The starting design was a nanobody (VHH) modelled against Endonuclease V from Thermoprotei, where it lay across a mostly helical surface. All structures described here, and every gain or loss attributed to a swap, were estimated by computation rather than measured.

Target sequence: MSIDLGYVFVERLDFKKARVVQEELSKRVIVEDKFIFPPKFIAGLDISYKKGKAVACCVILDYETLNVTEVRLVKEEVRIPYVPTFLAYRELPYYVYLCYDLKNRNDIVVFVDGHGLAHPRKMGIACHLGVTLNIPTVGVAKKILVGKIKTIDNKKYLALNDEIIVAVIIEREKHSPIYVSPGHRVSLKTAEKLVLRTLTSKYRLPKPIQLAHFYSKKESKRI

Starting nanobody: QLQLVESGGGLVQAGGSLRLSCTASGSTYDMGWFRQGPGKEREFVAYIFLTGDITYYADSVKGRFTISRDNAKNTLYLQMNSLKSEDTAVYYCAARGLLRPGIVVWGKGTRVTVSS

Predicted starting complex, target first:
């Protein structure tokens, strides 16, 4: 019998195990600035899927100039099914691969297309990546996942239970809003500053994520 | 390509202990142990996350087996205590490698026989 035991491991790993990992990691999230500010580098992550393959990209910029210093790509077969509340289970290994040599650094902040704290369990993909590699991370999302809009001093936020601020909403003329939430080792105030610095007039998303999106999409179309 | 090599299997009397090892040829993301007993389907035994301190066990081995990993040595362990005849099986190491995280790799297995 040549049953593929690799398939059994992946396809039979139930959501109970995935939830245990998520719950243990959530206890380690730090939403205070525990890195060198300003960072020397800023990175963006994105992933695209086509024909059973994932293409994930990490783009690293010099923070001062916003010039690209590095582009990283991985293209691999995907055998783990998509499950909405466990997106990190599917995507996190690719981001860990791309960012592994960044672990424990304090001179770089990584932007992830997705949420950080603004998640039902305060454990979005940006939080997952940050605590797994112990790196500073920020979530930048295109849609609200949880929380209600709360205005404080003419600024809009997402709040859980009308009390707990989990994201700031950045609204700009001619663009749909973006939702910025802390991941790991970055406060909400600092996350906002970093994102604002990296926004350009042409694009909705900050430059590191926008470039990661461009490269991952471009590579995925070649499949 | 990531390769996994198990060792430490053998014959042991009921109530005894064995320690299994699995050496990976490169860095791994998550890892686990599975086993296949005579005439039985393969079953999950234990799981360990990249960080080494997040684990999960099958009910049949909880309290008796301990999974651990040494990331500096790319090595996974399974400490098996209070062994029972029903623990007789070929034990397989499984992992996702950091270089190819969409692919699960398996070892060839190591045999454990628990005699009465």

Residues are numbered sequentially along each chain, without an antibody numbering scheme. On one side of the interface, binder F49 and I54 shared target V21 and L25, with F49 also reaching T132 and I54 reaching E24 and R28. Binder D53 formed a salt bridge with target R28. On the other side, binder Y29, L98, L99 and P101 covered the target helix running from P93 to Y100, and binder R100 paired with target E76. Binder F34, Y47, A94, V104 and W106 gathered around target F9, while binder F44 and Y56 lay against target K17.

## Mutant 1: position 101

Swapping P to G at position 101 made the modelled interaction much stronger. The proline had rested against target P93 and Y94, whereas the glycine made a backbone hydrogen bond to Y94. The pose shifted: binder L98 left target Y100 for V96 and Y97, and binder Y47 reached target K17. Removing the side chain probably let the loop settle differently against the helix. This mutant became the running best, and G101 was carried forward.

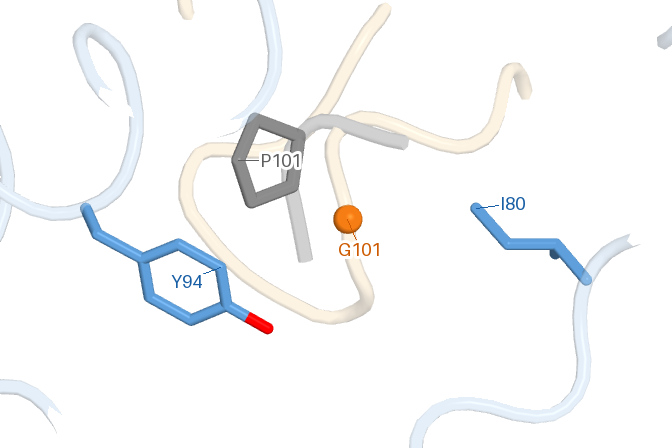
P to G at position 101 beside target I80 and Y94, with the old binder laid onto the new pose (old side chain gray, new residue orange, target residues blue). Throughout, dashed lines are the polar contacts of just the one model drawn; only those that persist from model to model count as bonds in the text.

## Mutant 2: position 29

With Y to F at position 29, the design ranked lower than the running best. The tyrosine had contacted target L92, P93 and V96; the phenylalanine kept L92 and P93 but exchanged V96 for Y89. The hydroxyl may have influenced where the ring sat, although it had no evident hydrogen bond to the target. Y29 was retained.

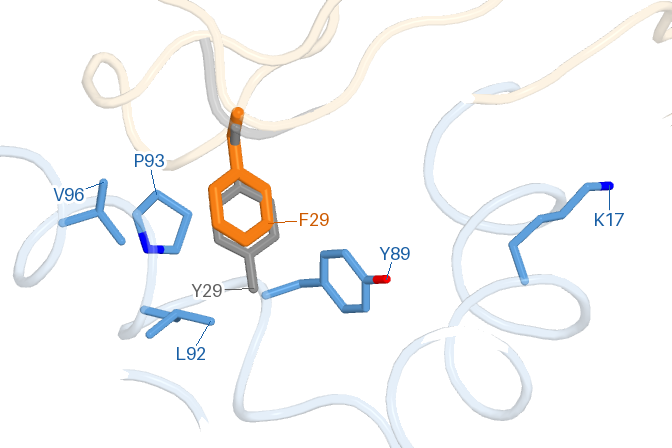
Y to F at position 29, with target K17, Y89, L92, P93 and V96.

## Mutant 3: position 98

The swap of L to I at position 98 ranked far lower. Leucine, in the binder's third variable loop, had fitted against target P93, V96 and Y97, but the mutant could not be placed reliably on the target. Isoleucine is the same size and similarly hydrophobic, so its branching next to the backbone was the likely difficulty.

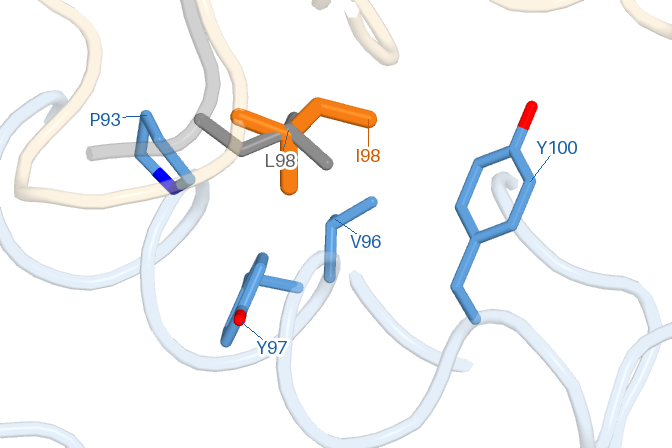
L to I at position 98, with the mutant laid onto the earlier pose beside target P93, V96, Y97 and Y100.

## Mutant 4: position 98

Changing L to Y at position 98 greatly weakened the modelled interaction. No dependable binding pose emerged to compare with leucine's contacts on target P93, V96 and Y97. A long, rigid aromatic side chain may have fitted poorly where the smaller leucine had met the helix.

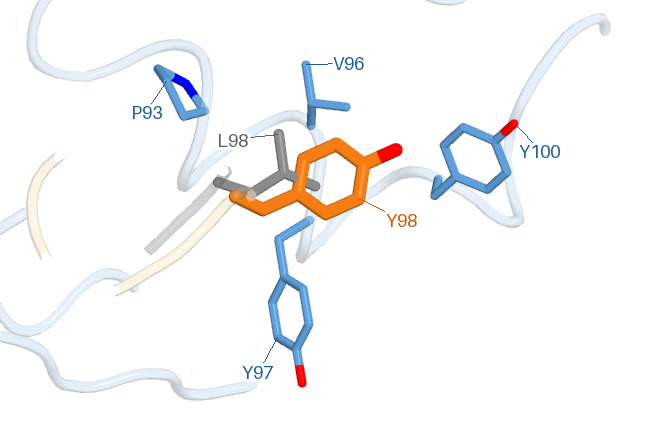
L to Y at position 98, near target P93, V96, Y97 and Y100.

## Mutant 5: position 99

The mutant carrying L to K at position 99 ranked far below the running best. Leucine had occupied a largely nonpolar patch formed by target V74, Y94 and Y97; with lysine, the binder's placement became uncertain. Losing a branched hydrophobic group and bringing a charge to that patch could both have contributed.

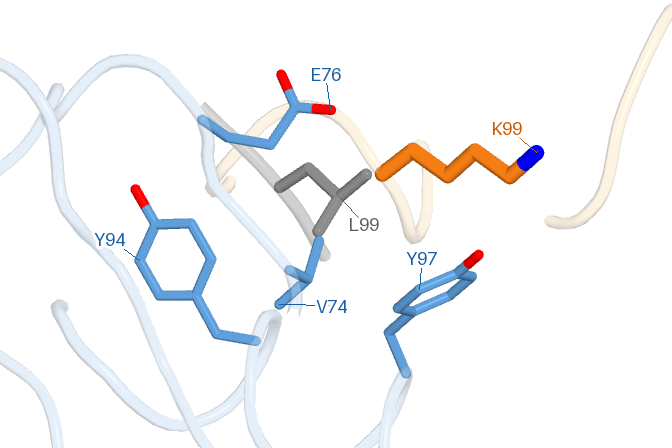
L to K at position 99, with target V74, E76, Y94 and Y97.

## Mutant 6: position 54

After I to H at position 54, the modelled interaction was much weaker. Isoleucine, in the second variable loop, had lain along one face of a target helix, touching V21, E24, L25 and R28. The mutant had no well-defined pose. A flat, polar ring was plausibly a poor match for the valine, the leucine and the carbon stems of their charged neighbours.

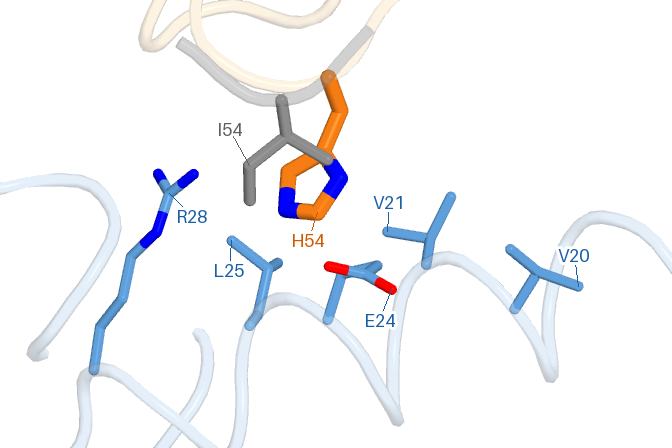
I to H at position 54, alongside target V20, V21, E24, L25 and R28.

## Mutant 7: position 101

Swapping G to V at position 101 sent the design far lower in rank. Valine touched target P93 and Y94, as proline had, and the backbone hydrogen bond to Y94 disappeared. Binder L98 lost target V96, and binder L99 lost target Y94. New contacts from binder L50 and L98 to target Y100, and a salt bridge from binder R100 to target E76, did not compensate. Together with the proline result, this suggested that the loop needed glycine's small size or backbone freedom.

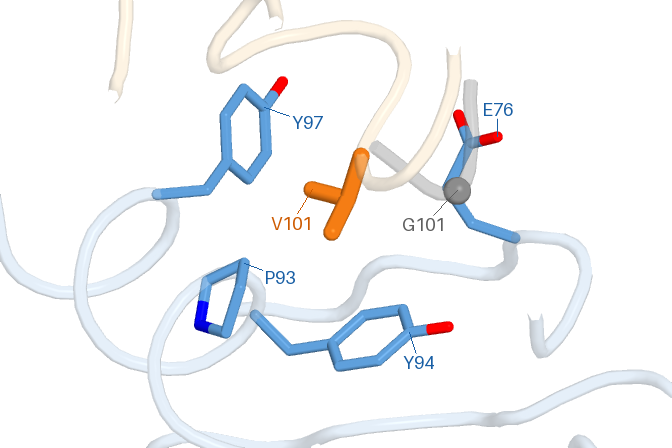
G to V at position 101, with the old binder laid onto the new pose beside target E76, P93, Y94 and Y97.

## Mutant 8: position 99

L to F at position 99 left the modelled interaction much weaker. Of leucine's target partners V74, Y94 and Y97, phenylalanine kept only Y97. Binder Y29 also lost target L92, and binder I54 lost target R28. Binder R100 traded its backbone hydrogen bond to target E76 for a salt bridge, while binder L98 and I103 gained target Y100 and R79, respectively. Since both lysine and phenylalanine fared badly, the patch appeared to favor leucine's shape as well as its hydrophobicity.

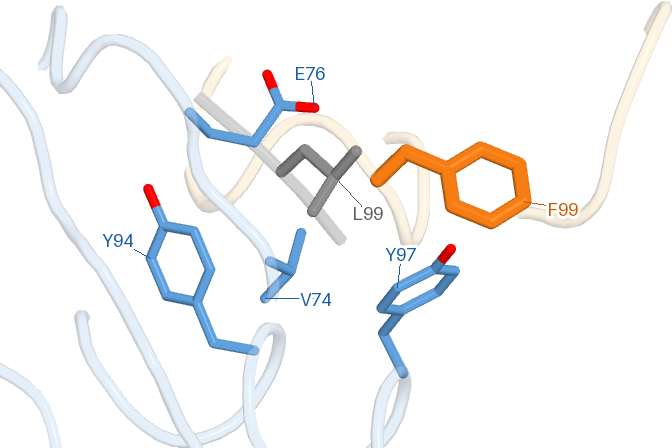
L to F at position 99, near target V74, E76, Y94 and Y97.

## Mutant 9: position 53

The design with D to G at position 53 ranked much lower. Aspartate had formed the salt bridge with target R28, and without it no reliable pose was found. The lost charge pairing was the simplest explanation, although glycine might also have loosened the loop.

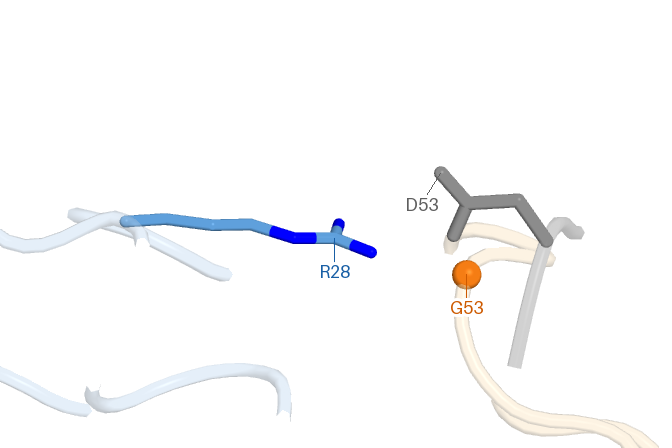
D to G at position 53, with the mutant laid onto the earlier pose beside target R28.

## Mutant 10: position 51

Changing T to I at position 51 weakened the modelled interaction sharply. Threonine had only grazed target R28 and T132. Isoleucine made fuller contact with T132, but the pose shifted and binder W106 lost target F9. The added bulk may have displaced the binder, though these contacts did not fully explain so large a loss.

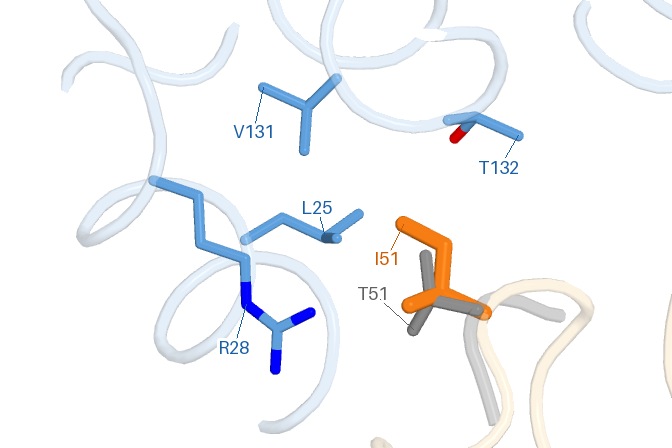
T to I at position 51, with target L25, R28, V131 and T132.

## Mutant 11: position 50

With L to N at position 50, the mutant ranked far below the running best. Leucine had made only light contact with target V96, Y100 and T132, yet the asparagine mutant could not be positioned with confidence. Such marginal contacts hardly accounted for the drop. Leucine may have supported the loop's shape or sheltered neighbouring nonpolar surface.

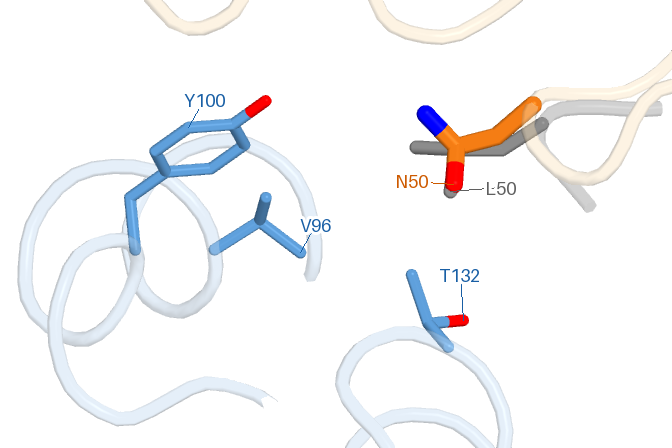
L to N at position 50, near target V96, Y100 and T132.

## Mutant 12: position 96

The swap of R to K at position 96 gave a weaker modelled interaction. Arginine had formed a salt bridge with target D14; lysine instead lay against target V8 and F9 and hydrogen-bonded to the V8 backbone. In the shifted pose, binder F34, Y47 and F49 gained target G6, V8 and V131, respectively. However, binder Y29 lost target L92 and P93, and binder F44 lost target L13. Positive charge alone seemed insufficient to replace arginine's reach and geometry, and R96 was kept.

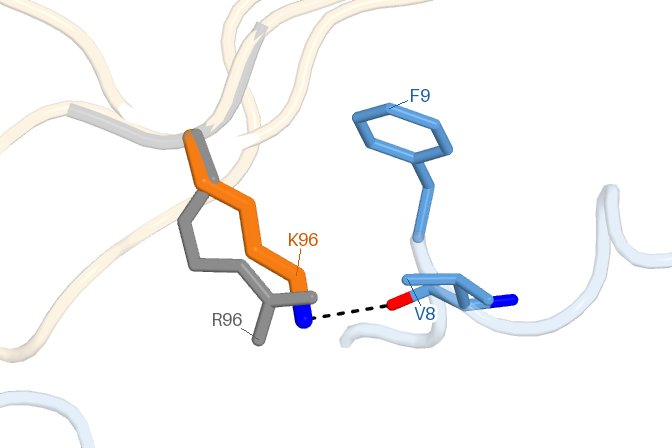
R to K at position 96, with the old binder laid onto the new pose beside target V8 and F9.

## Mutant 13: position 98

L to D at position 98 ranked far lower. Where leucine had covered target P93, V96 and Y97, aspartate yielded no trustworthy arrangement. Burying a short, charged side chain there was probably costly. With isoleucine and tyrosine also disfavored, the site seemed to select for both nonpolar character and a particular shape.

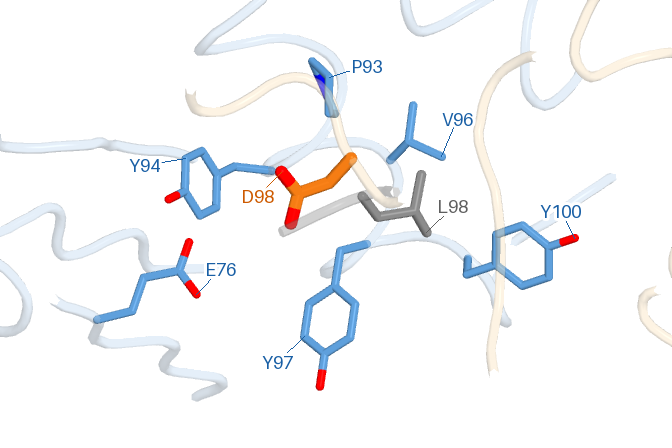
L to D at position 98, with the mutant laid onto the earlier pose among target E76, P93, Y94, V96, Y97 and Y100.

## Mutant 14: position 54

Following I to F at position 54, the modelled interaction became far weaker. Isoleucine's fit along target V21, E24, L25 and R28 gave way to an unresolved pose. Because phenylalanine is nonpolar, polarity could not explain both this result and that of histidine. A ring more likely did not fit this helix face.

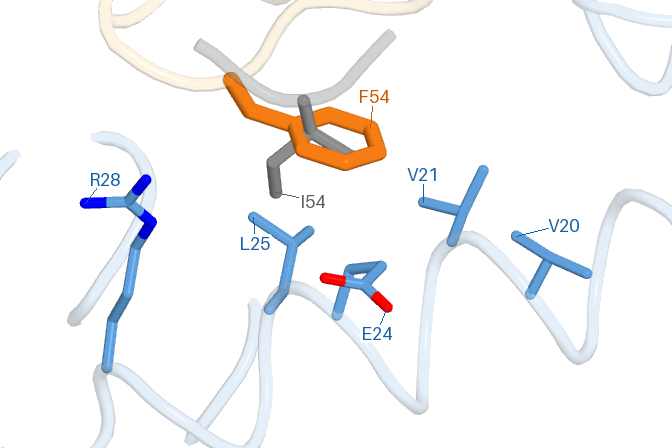
I to F at position 54, alongside target V20, V21, E24, L25 and R28.

## Mutant 15: position 49

Swapping F to Y at position 49 strengthened the modelled interaction. Tyrosine preserved the ring's contacts with target V21, L25 and T132 and added hydrogen bonds to target H128 and T132. Elsewhere, binder R96 gained target Y89, and binder W106 lost target F9. The hydroxyl appeared to satisfy polar groups at the rim of a hydrophobic patch without disturbing the ring's fit. This mutant became the running best.

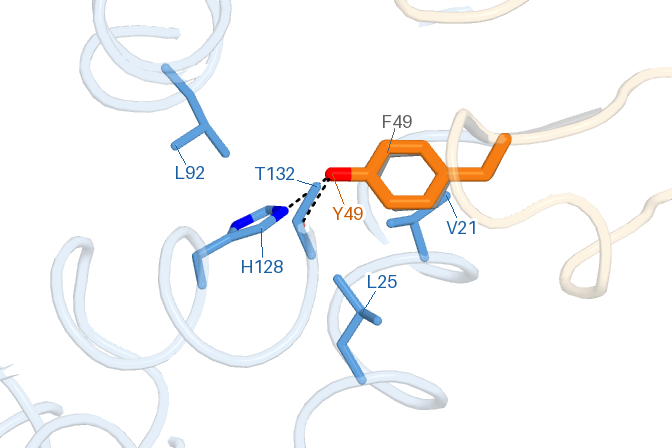
F to Y at position 49, with target V21, L25, L92, H128 and T132.

## Final design and target preferences

The best design overall combined P to G at position 101 with F to Y at position 49. It ranked far higher than the starting nanobody, and its interface was predicted with moderate confidence.

Final nanobody: QLQLVESGGGLVQAGGSLRLSCTASGSTYDMGWFRQGPGKEREFVAYIYLTGDITYYADSVKGRFTISRDNAKNTLYLQMNSLKSEDTAVYYCAARGLLRGGIVVWGKGTRVTVSS

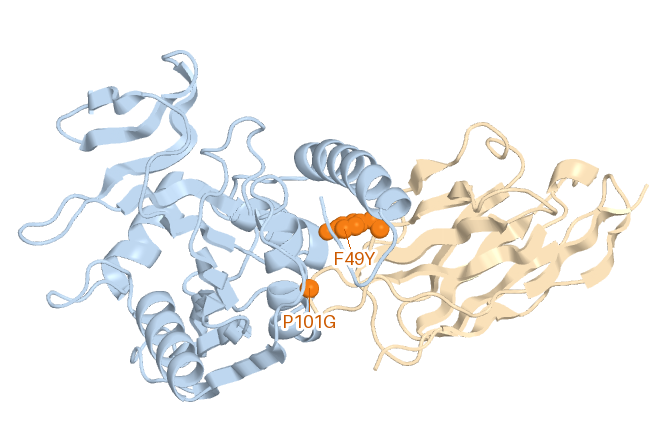
The whole final complex, with the target pale blue, the binder pale orange and the side chains that differ from the start as orange spheres.

The predictions favored a binder that fitted two regions of the target closely. Around target V21, L25, R28 and T132, they favored isoleucine at binder position 54 to follow the helix, aspartate at 53 to pair with R28, and tyrosine at 49 to combine ring packing with hydrogen bonds to target H128 and T132. Along target L92 to Y97, they favored leucines at binder positions 98 and 99, tyrosine at 29 and glycine at 101. That glycine's hydrogen bond was not among the final contacts, so its value may have lain in the loop shape it allowed.

Among supporting binder positions, the predictions preferred leucine to asparagine at 50, threonine to isoleucine at 51, and arginine to lysine at 96. They argued against rings at 54, 98 or 99, the charges tried at 98 and 99, isoleucine at 98, removal of the acid at 53, and proline or valine at 101. Extra contacts that came at the expense of the packing along target L92 to Y97 were disfavored, whereas a polar group that reached new partners while preserving the existing fit was favored.